# Residue swaps in a minibinder against a Holdemanella transcriptional regulator

The target is a helix-turn-helix transcriptional regulator from Holdemanella.

Target sequence: MEKSLIKYWLSKNNMSQKELAKKLGINENTLSLKINGSLSTTTKDALKICEILHIDNLEERAKIFLN

Starting binder sequence: SPEVEAIAEEALRKLGDALEALAAEAETEEGLREQYRALAKVQREVLRKRLPNLPGVIDRVLREFGEEFRAVLARRRAQ

Backbone model:
């Protein structure tokens, strides 16, 4: 997953990475590994991320699935 | 080369997984088609960076994705 993309959407939602991990039901270390690309991100996680961060633009959503 | 083919296979798998997830949530065929177009556009941009100077491989991945999209539409119409 692309770090700068996630940081942008976290900032736009006034949300910390810890808060996103809590809403996803995973620990913060697991989310950090997904964000830096050390773990893969499932399509289920990508859908939840888009919902939690209100990513509605189709190309921006596609970036979550494909990066 | 084996490395290029591995990247192409991963890309098509990611596209297929994303399309399946989005098809499960899509309310309309038009909405799903717009999501397909967005996926194809973004994946082409990603692949241009990963596979510089290999437009033929990128075009093949996106053609195969298009075939998968048509199969998804056919299954939806049958339901």

All structures and binding outcomes here are computed predictions, untested by experiment.

## K14->E + L22->S

Both swaps lie in binder helix 1, where K14 grazes target L66 and L22 rests against target F65. The predicted interface is far worse than that of the starting design, which is retained. No reliable bound arrangement emerges. Serine may leave the aromatic ring without a hydrophobic partner, although the charge reversal could also contribute.

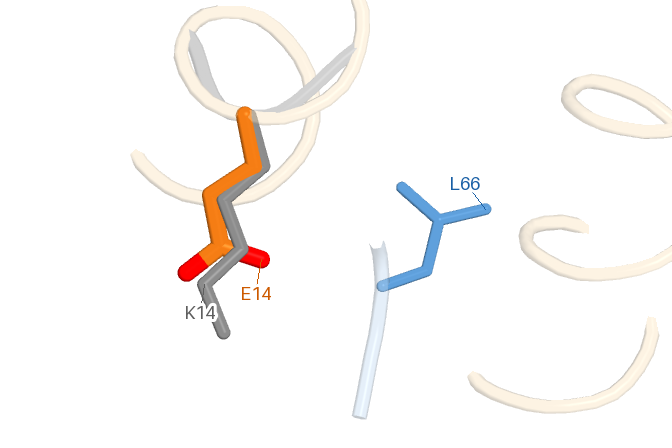
K14->E near target L66, overlaid on the earlier pose, with the old side chain gray, the new one orange and target residues blue. Only one of the repeated predictions is pictured each time, with dashes for its possible hydrogen bonds; the description keeps to bonds found in a majority of the models.

## L22->Q + E25->K

Glutamine replaces the leucine against target F65, while binder E25, which skims target L47, reverses charge. This candidate is predicted to be a much weaker binder than the starting design. It cannot be placed with confidence. Glutamine keeps much of leucine's bulk, so polarity may be the difficulty, but neither swap is tested alone.

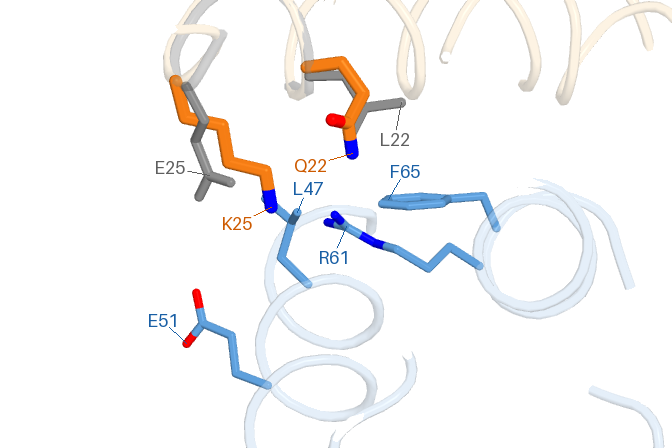
L22->Q + E25->K overlaid on the earlier pose, with target L47, E51, R61 and F65.

## G16->D + A21->Q

In binder helix 1, G16 has no consistent target partner and A21 lies against target T43. Against the starting design, predicted binding is stronger, and both swaps carry forward in the best design so far. Q21 keeps the T43 contact and reaches target L47, while D16 still lacks a partner. Glutamine's longer reach is the likelier explanation, though aspartate could act indirectly.

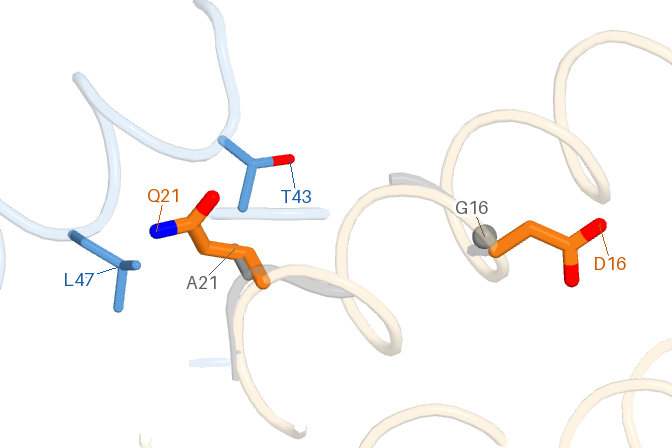
G16->D + A21->Q with target T43 and L47.

## D17->Q + E34->Y

Two acidic binder residues become neutral: D17 in helix 1, which brushes target T43, and E34 in helix 2, which brushes target L58. With these swaps, predicted binding weakens sharply. The candidate has no dependable placement, and such faint original contacts do not explain the loss.

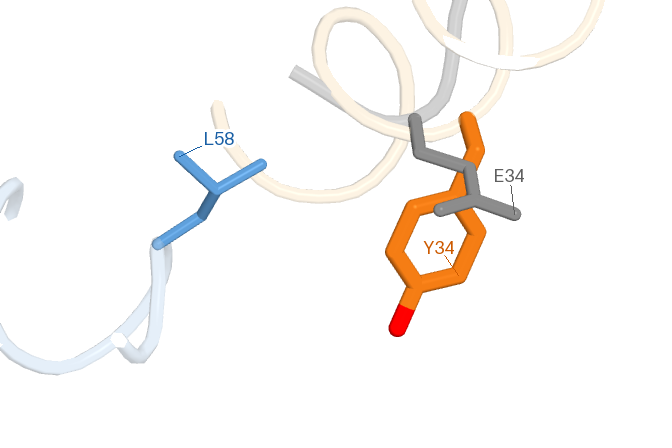
E34->Y beside target L58.

## E25->S + K41->A

Binder E25 lightly touches target L47, while K41, in helix 2, lies against target E59 and forms a salt bridge with it. With both shortened, the modelled interface is worse than that of the best design so far. S25 has no lasting contact and A41 hardly reaches E59, although binder Q35 settles against target L58. Losing the charge pair is a plausible cause.

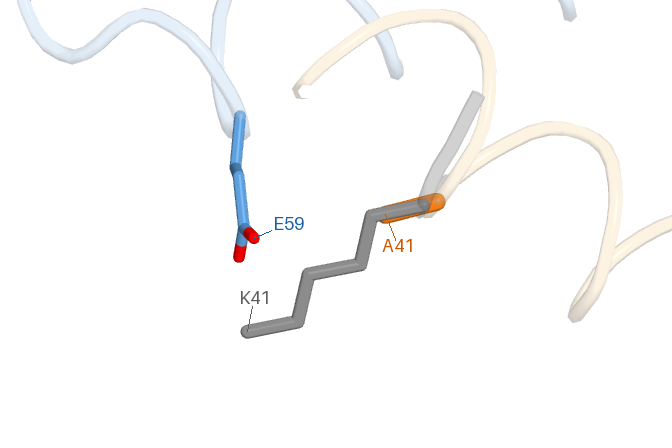
K41->A beside target E59.

## A38->G + L39->W

In binder helix 2, A38 sits against target L58 and E59, and L39 against target A62 and L66. The candidate is expected to bind far more weakly than the best design so far. Its position on the target is unresolved. Tryptophan may overfill the leucine's space, and flexible glycine may destabilize the helix.

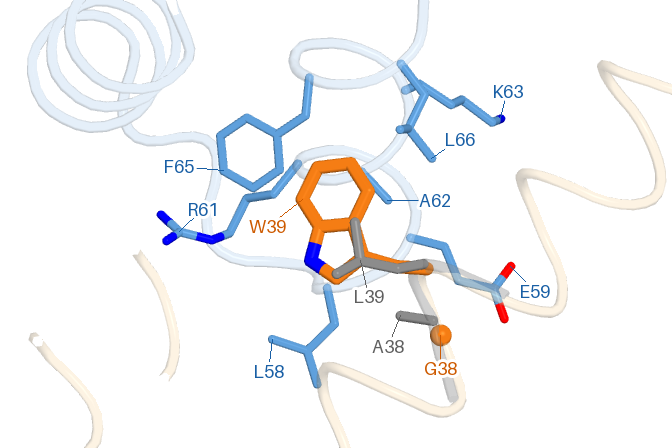
A38->G + L39->W overlaid on the earlier pose, with target residues including L58, E59, A62 and L66.

## Q35->H + A38->E

Binder Q35, in helix 2, grazes target L58 and R61, one turn from where A38 meets target L58 and E59. Compared with the best design so far, computed binding is much weaker. No trustworthy complex results. Glutamate would bring bulk and negative charge close to E59, which may outweigh any effect of histidine.

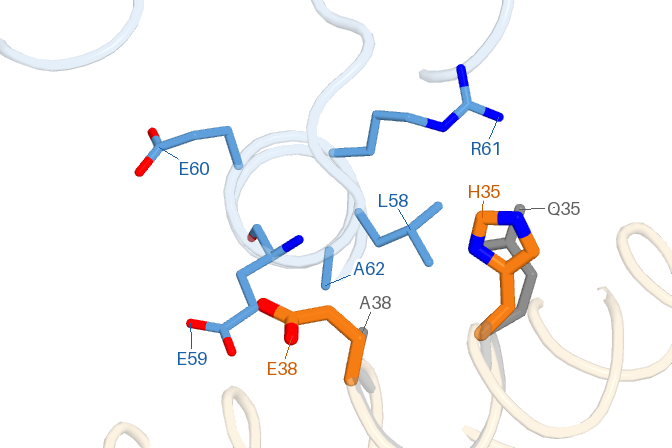
Q35->H + A38->E overlaid on the earlier pose, with target L58 through A62.

## Q35->R + A38->G

The same binder positions, both near target L58, now receive a long cation and the smallest residue. With this pair, predicted binding falls steeply. The bound geometry is uncertain. Both candidates containing G38 fare badly, suggesting that alanine's methyl group or helix preference matters, although each carries a second swap.

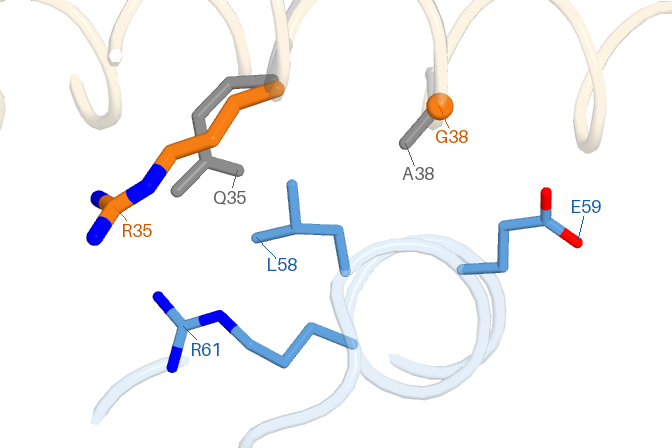
Q35->R + A38->G overlaid on the earlier pose, with target L58, E59 and R61.

## Q21->F + K41->A

Binder Q21 contacts target T43 and L47, and binder K41 pairs with target E59. After these swaps, the predicted interface is far poorer than that of the best design so far. F21 keeps both neighbours and adds target K44, but A41 loses the salt bridge. The decline exceeds that of E25->S + K41->A, hinting that phenylalanine suits this partly polar patch poorly despite touching more of it.

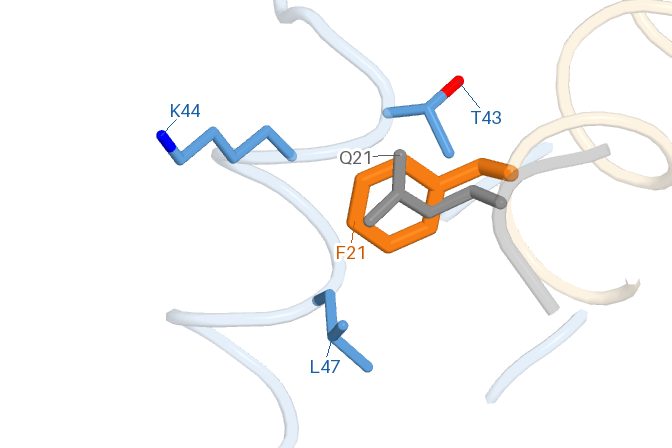
Q21->F with target T43, K44 and L47.

## K14->M + Q35->K

Binder K14 makes glancing contact with target L66 and N67, as binder Q35 does with target L58 and R61. This variant of the best design so far is modelled as a much weaker binder. It finds no convincing placement. Lysine might be repelled by R61, but the sparse contacts leave the cause open.

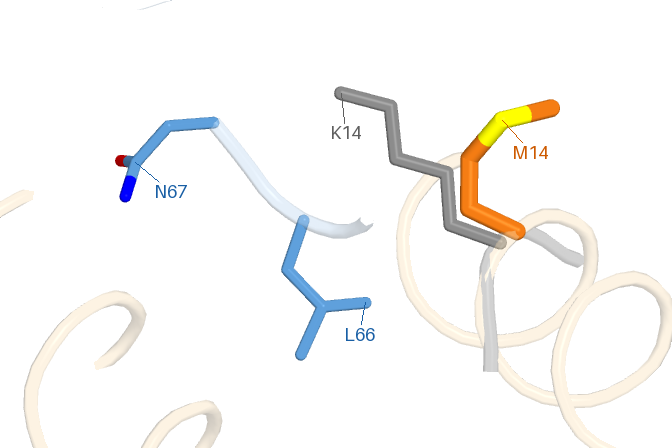
K14->M overlaid on the earlier pose, near target L66 and N67.

## E25->D + V42->F

Binder E25 only skims target L47, whereas V42, in helix 2, nestles among target E59, A62, K63 and L66. Relative to the best design so far, predicted binding is far weaker. New contacts cannot be assigned reliably. A site that closely surrounds valine probably has little room for a phenyl ring, though the shorter acid may share responsibility.

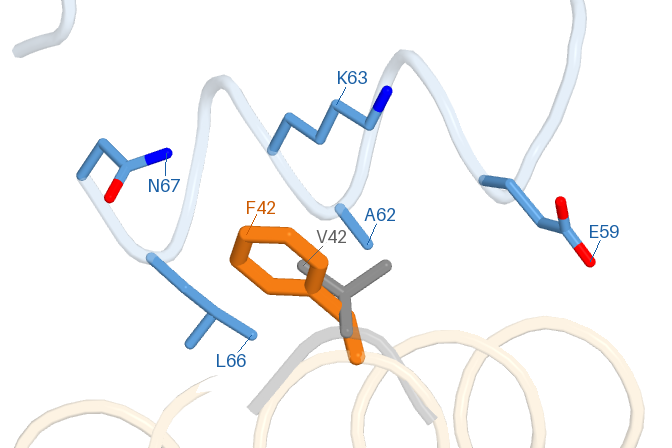
V42->F with target E59, A62, K63, L66 and N67.

## L15->M + Q43->W

Binder L15 and Q43 both meet target L66, from helices 1 and 2 respectively. With these replacements, computed binding weakens greatly. No well-defined complex emerges. Tryptophan may crowd L66, or flexible methionine may fit it less snugly than leucine.

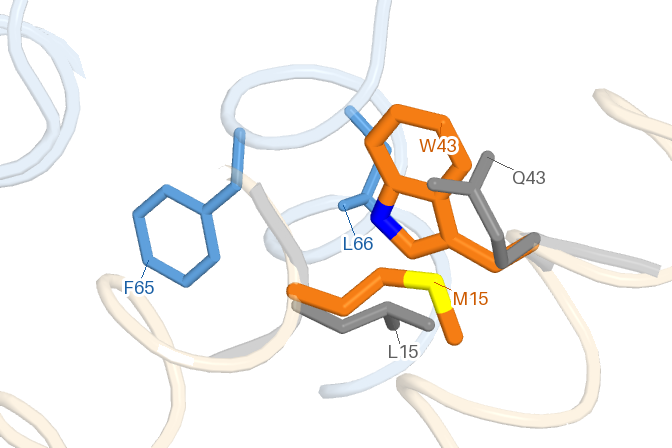
L15->M + Q43->W overlaid on the earlier pose, with target F65 and L66.

## V42->T + V46->L

Binder V42 contacts target E59, A62, K63 and L66, while V46, a turn further along helix 2, brushes target L66 and N67. The candidate's predicted interface is much worse than that of the best design so far. Its docking is uncertain. Threonine resembles valine in shape but could bury an unpaired hydroxyl, and leucine's different branching may add to the cost.

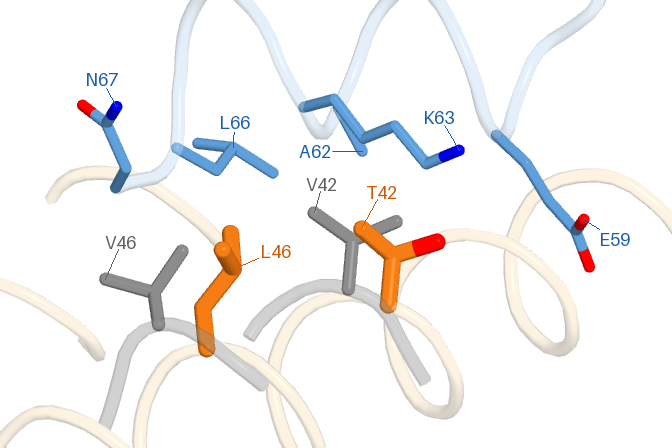
V42->T + V46->L with target E59, A62, K63, L66 and N67.

## L22->Y + A38->R

Larger residues replace binder L22, against target F65, and binder A38, against target L58 and E59. The result is predicted to be a far weaker binder than the best design so far. It lacks a reliable pose. Arginine could in principle pair with E59, but crowding at either position may override that attraction.

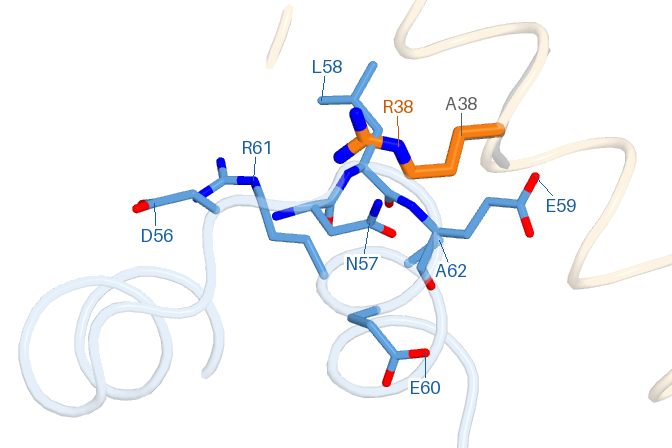
A38->R overlaid on the earlier pose, with target D56 through A62.

## A18->D + E34->F

Binder A18, in helix 1, lightly touches target T43 and F65, and binder E34 just reaches target L58. Against the best design so far, expected binding is much weaker. The binding mode is unresolved. A carboxylate beside F65 may be costly to strip of water. This is also another poor result with an aromatic at position 34, so that swap may matter too.

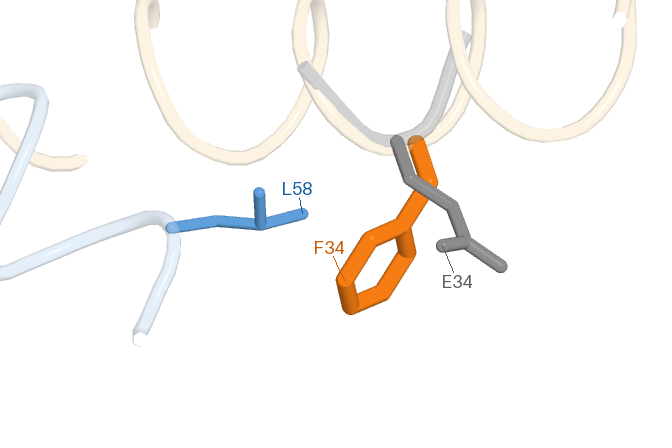
E34->F overlaid on the earlier pose, beside target L58.

## A38->K + Q43->G

In binder helix 2, A38 adjoins target L58 and E59, and Q43 leans on target L66. With one lengthened and the other stripped of its side chain, predicted binding drops sharply. K38 retains only L58, G43 scarcely meets L66, and binder L39 loses L66. Binder D17, Q35 and V46 gain contacts with target T43, L58 and L66 respectively, suggesting a shifted fit that does not repay the losses.

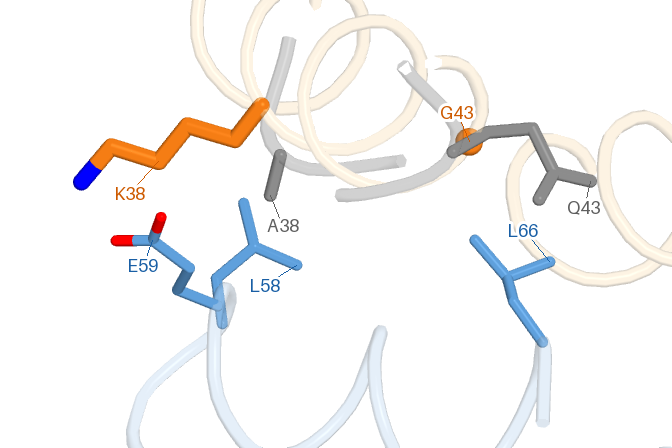
A38->K + Q43->G with target L58, E59 and L66.

## Q43->M + V46->I

Binder Q43 rests on target L66, while binder V46 only grazes target L66 and N67. The predicted interface is better than that of the best design so far, and this candidate takes its place. M43 and I46 both press against L66. Binder K14 now also lies against L66 and hydrogen-bonds to its backbone, while binder Q21 gains a hydrogen bond to target T43. Fuller hydrophobic enclosure of the leucine probably helps, although the two swaps' contributions cannot be separated.

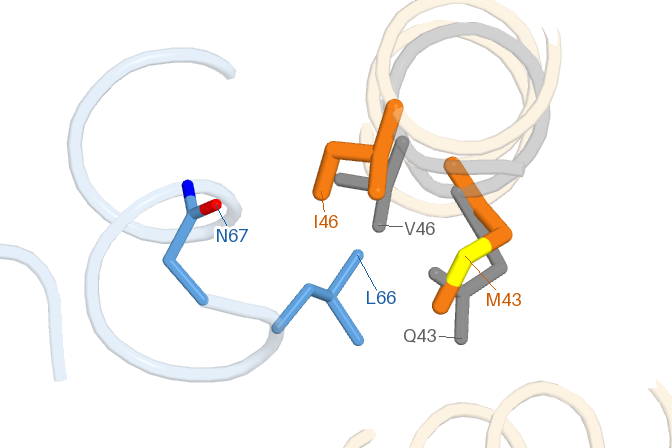
Q43->M + V46->I with target L66 and N67.

## D17->E + Q35->M

Binder D17 and Q35 make marginal contact with target T43 and L58 respectively. As a variant of the new best design so far, this candidate is a weaker predicted binder. Both replacements remain marginal, but binder Q21 loses its hydrogen bond to T43 and its contact with target F65. The longer E17 may disturb Q21, one helical turn away.

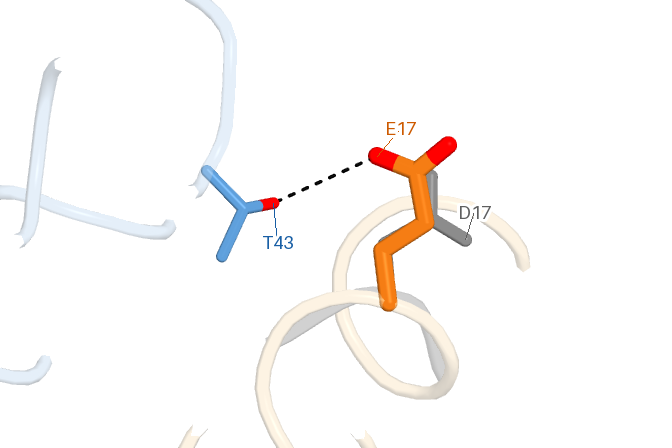
D17->E beside target T43.

## Q21->W + K41->Y

Aromatics replace binder Q21, which hydrogen-bonds to target T43 and touches L47 and F65, and binder K41, the salt-bridge partner of target E59. Compared with the best design so far, modelled binding is weaker. W21 contacts target T43, K44 and L47 without the hydrogen bond, and Y41 meets E59 without a charge pair. Binder D17 gains a hydrogen bond to T43, apparently too little to compensate.

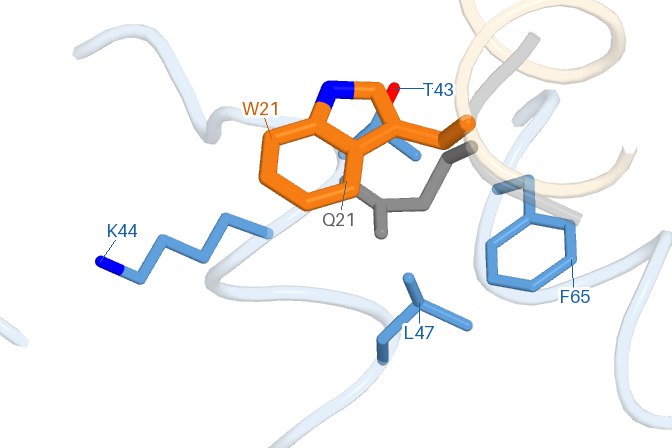
Q21->W with target T43, K44, L47 and F65.

## G16->D + A21->Q + Q43->M + V46->I

The best design overall carries these four swaps, and its confidently predicted interface is far better than that of the starting design.

Final binder sequence: SPEVEAIAEEALRKLDDALEQLAAEAETEEGLREQYRALAKVMREILRKRLPNLPGVIDRVLREFGEEFRAVLARRRAQ

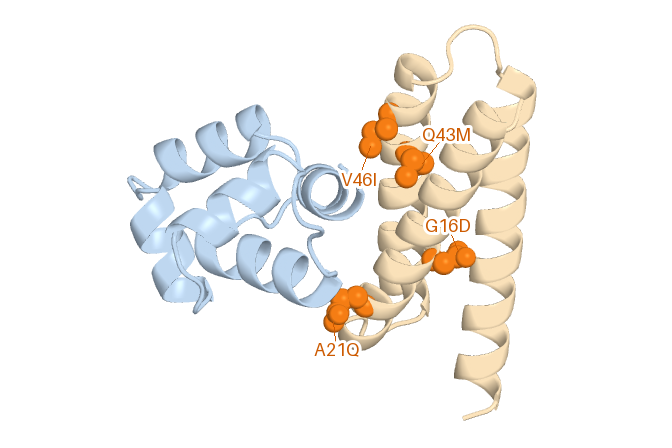
The final complex, with the target pale blue, the binder pale orange and the side chains that differ from the start as orange spheres.

The predictions favor a binder that covers target F65 and L66 with nonpolar side chains. Binder A18 and L22 meet F65, while L15, L39, V42, M43 and I46 surround L66. Close against the target helix bearing L58, E59 and A62, they favor compact binder residues, alanine at 38 and valine at 42.

Around this core, the preferred side chains are long and polar: binder Q21 hydrogen-bonds to target T43, K14 to the backbone of target L66, and K41 pairs with target E59. Binder E25 also rests against target L47. Binder E45 remains close to the like charge of target E59, a possible liability left untested.

Because every candidate combines two swaps, the cautions about single positions are inferences. The predictions disfavor polar replacements at binder positions 18, 22 and 42, glycine or long charged residues at 38, aromatics at 21, 34, 39, 42 and 43, and the loss of lysine at 14 or 41.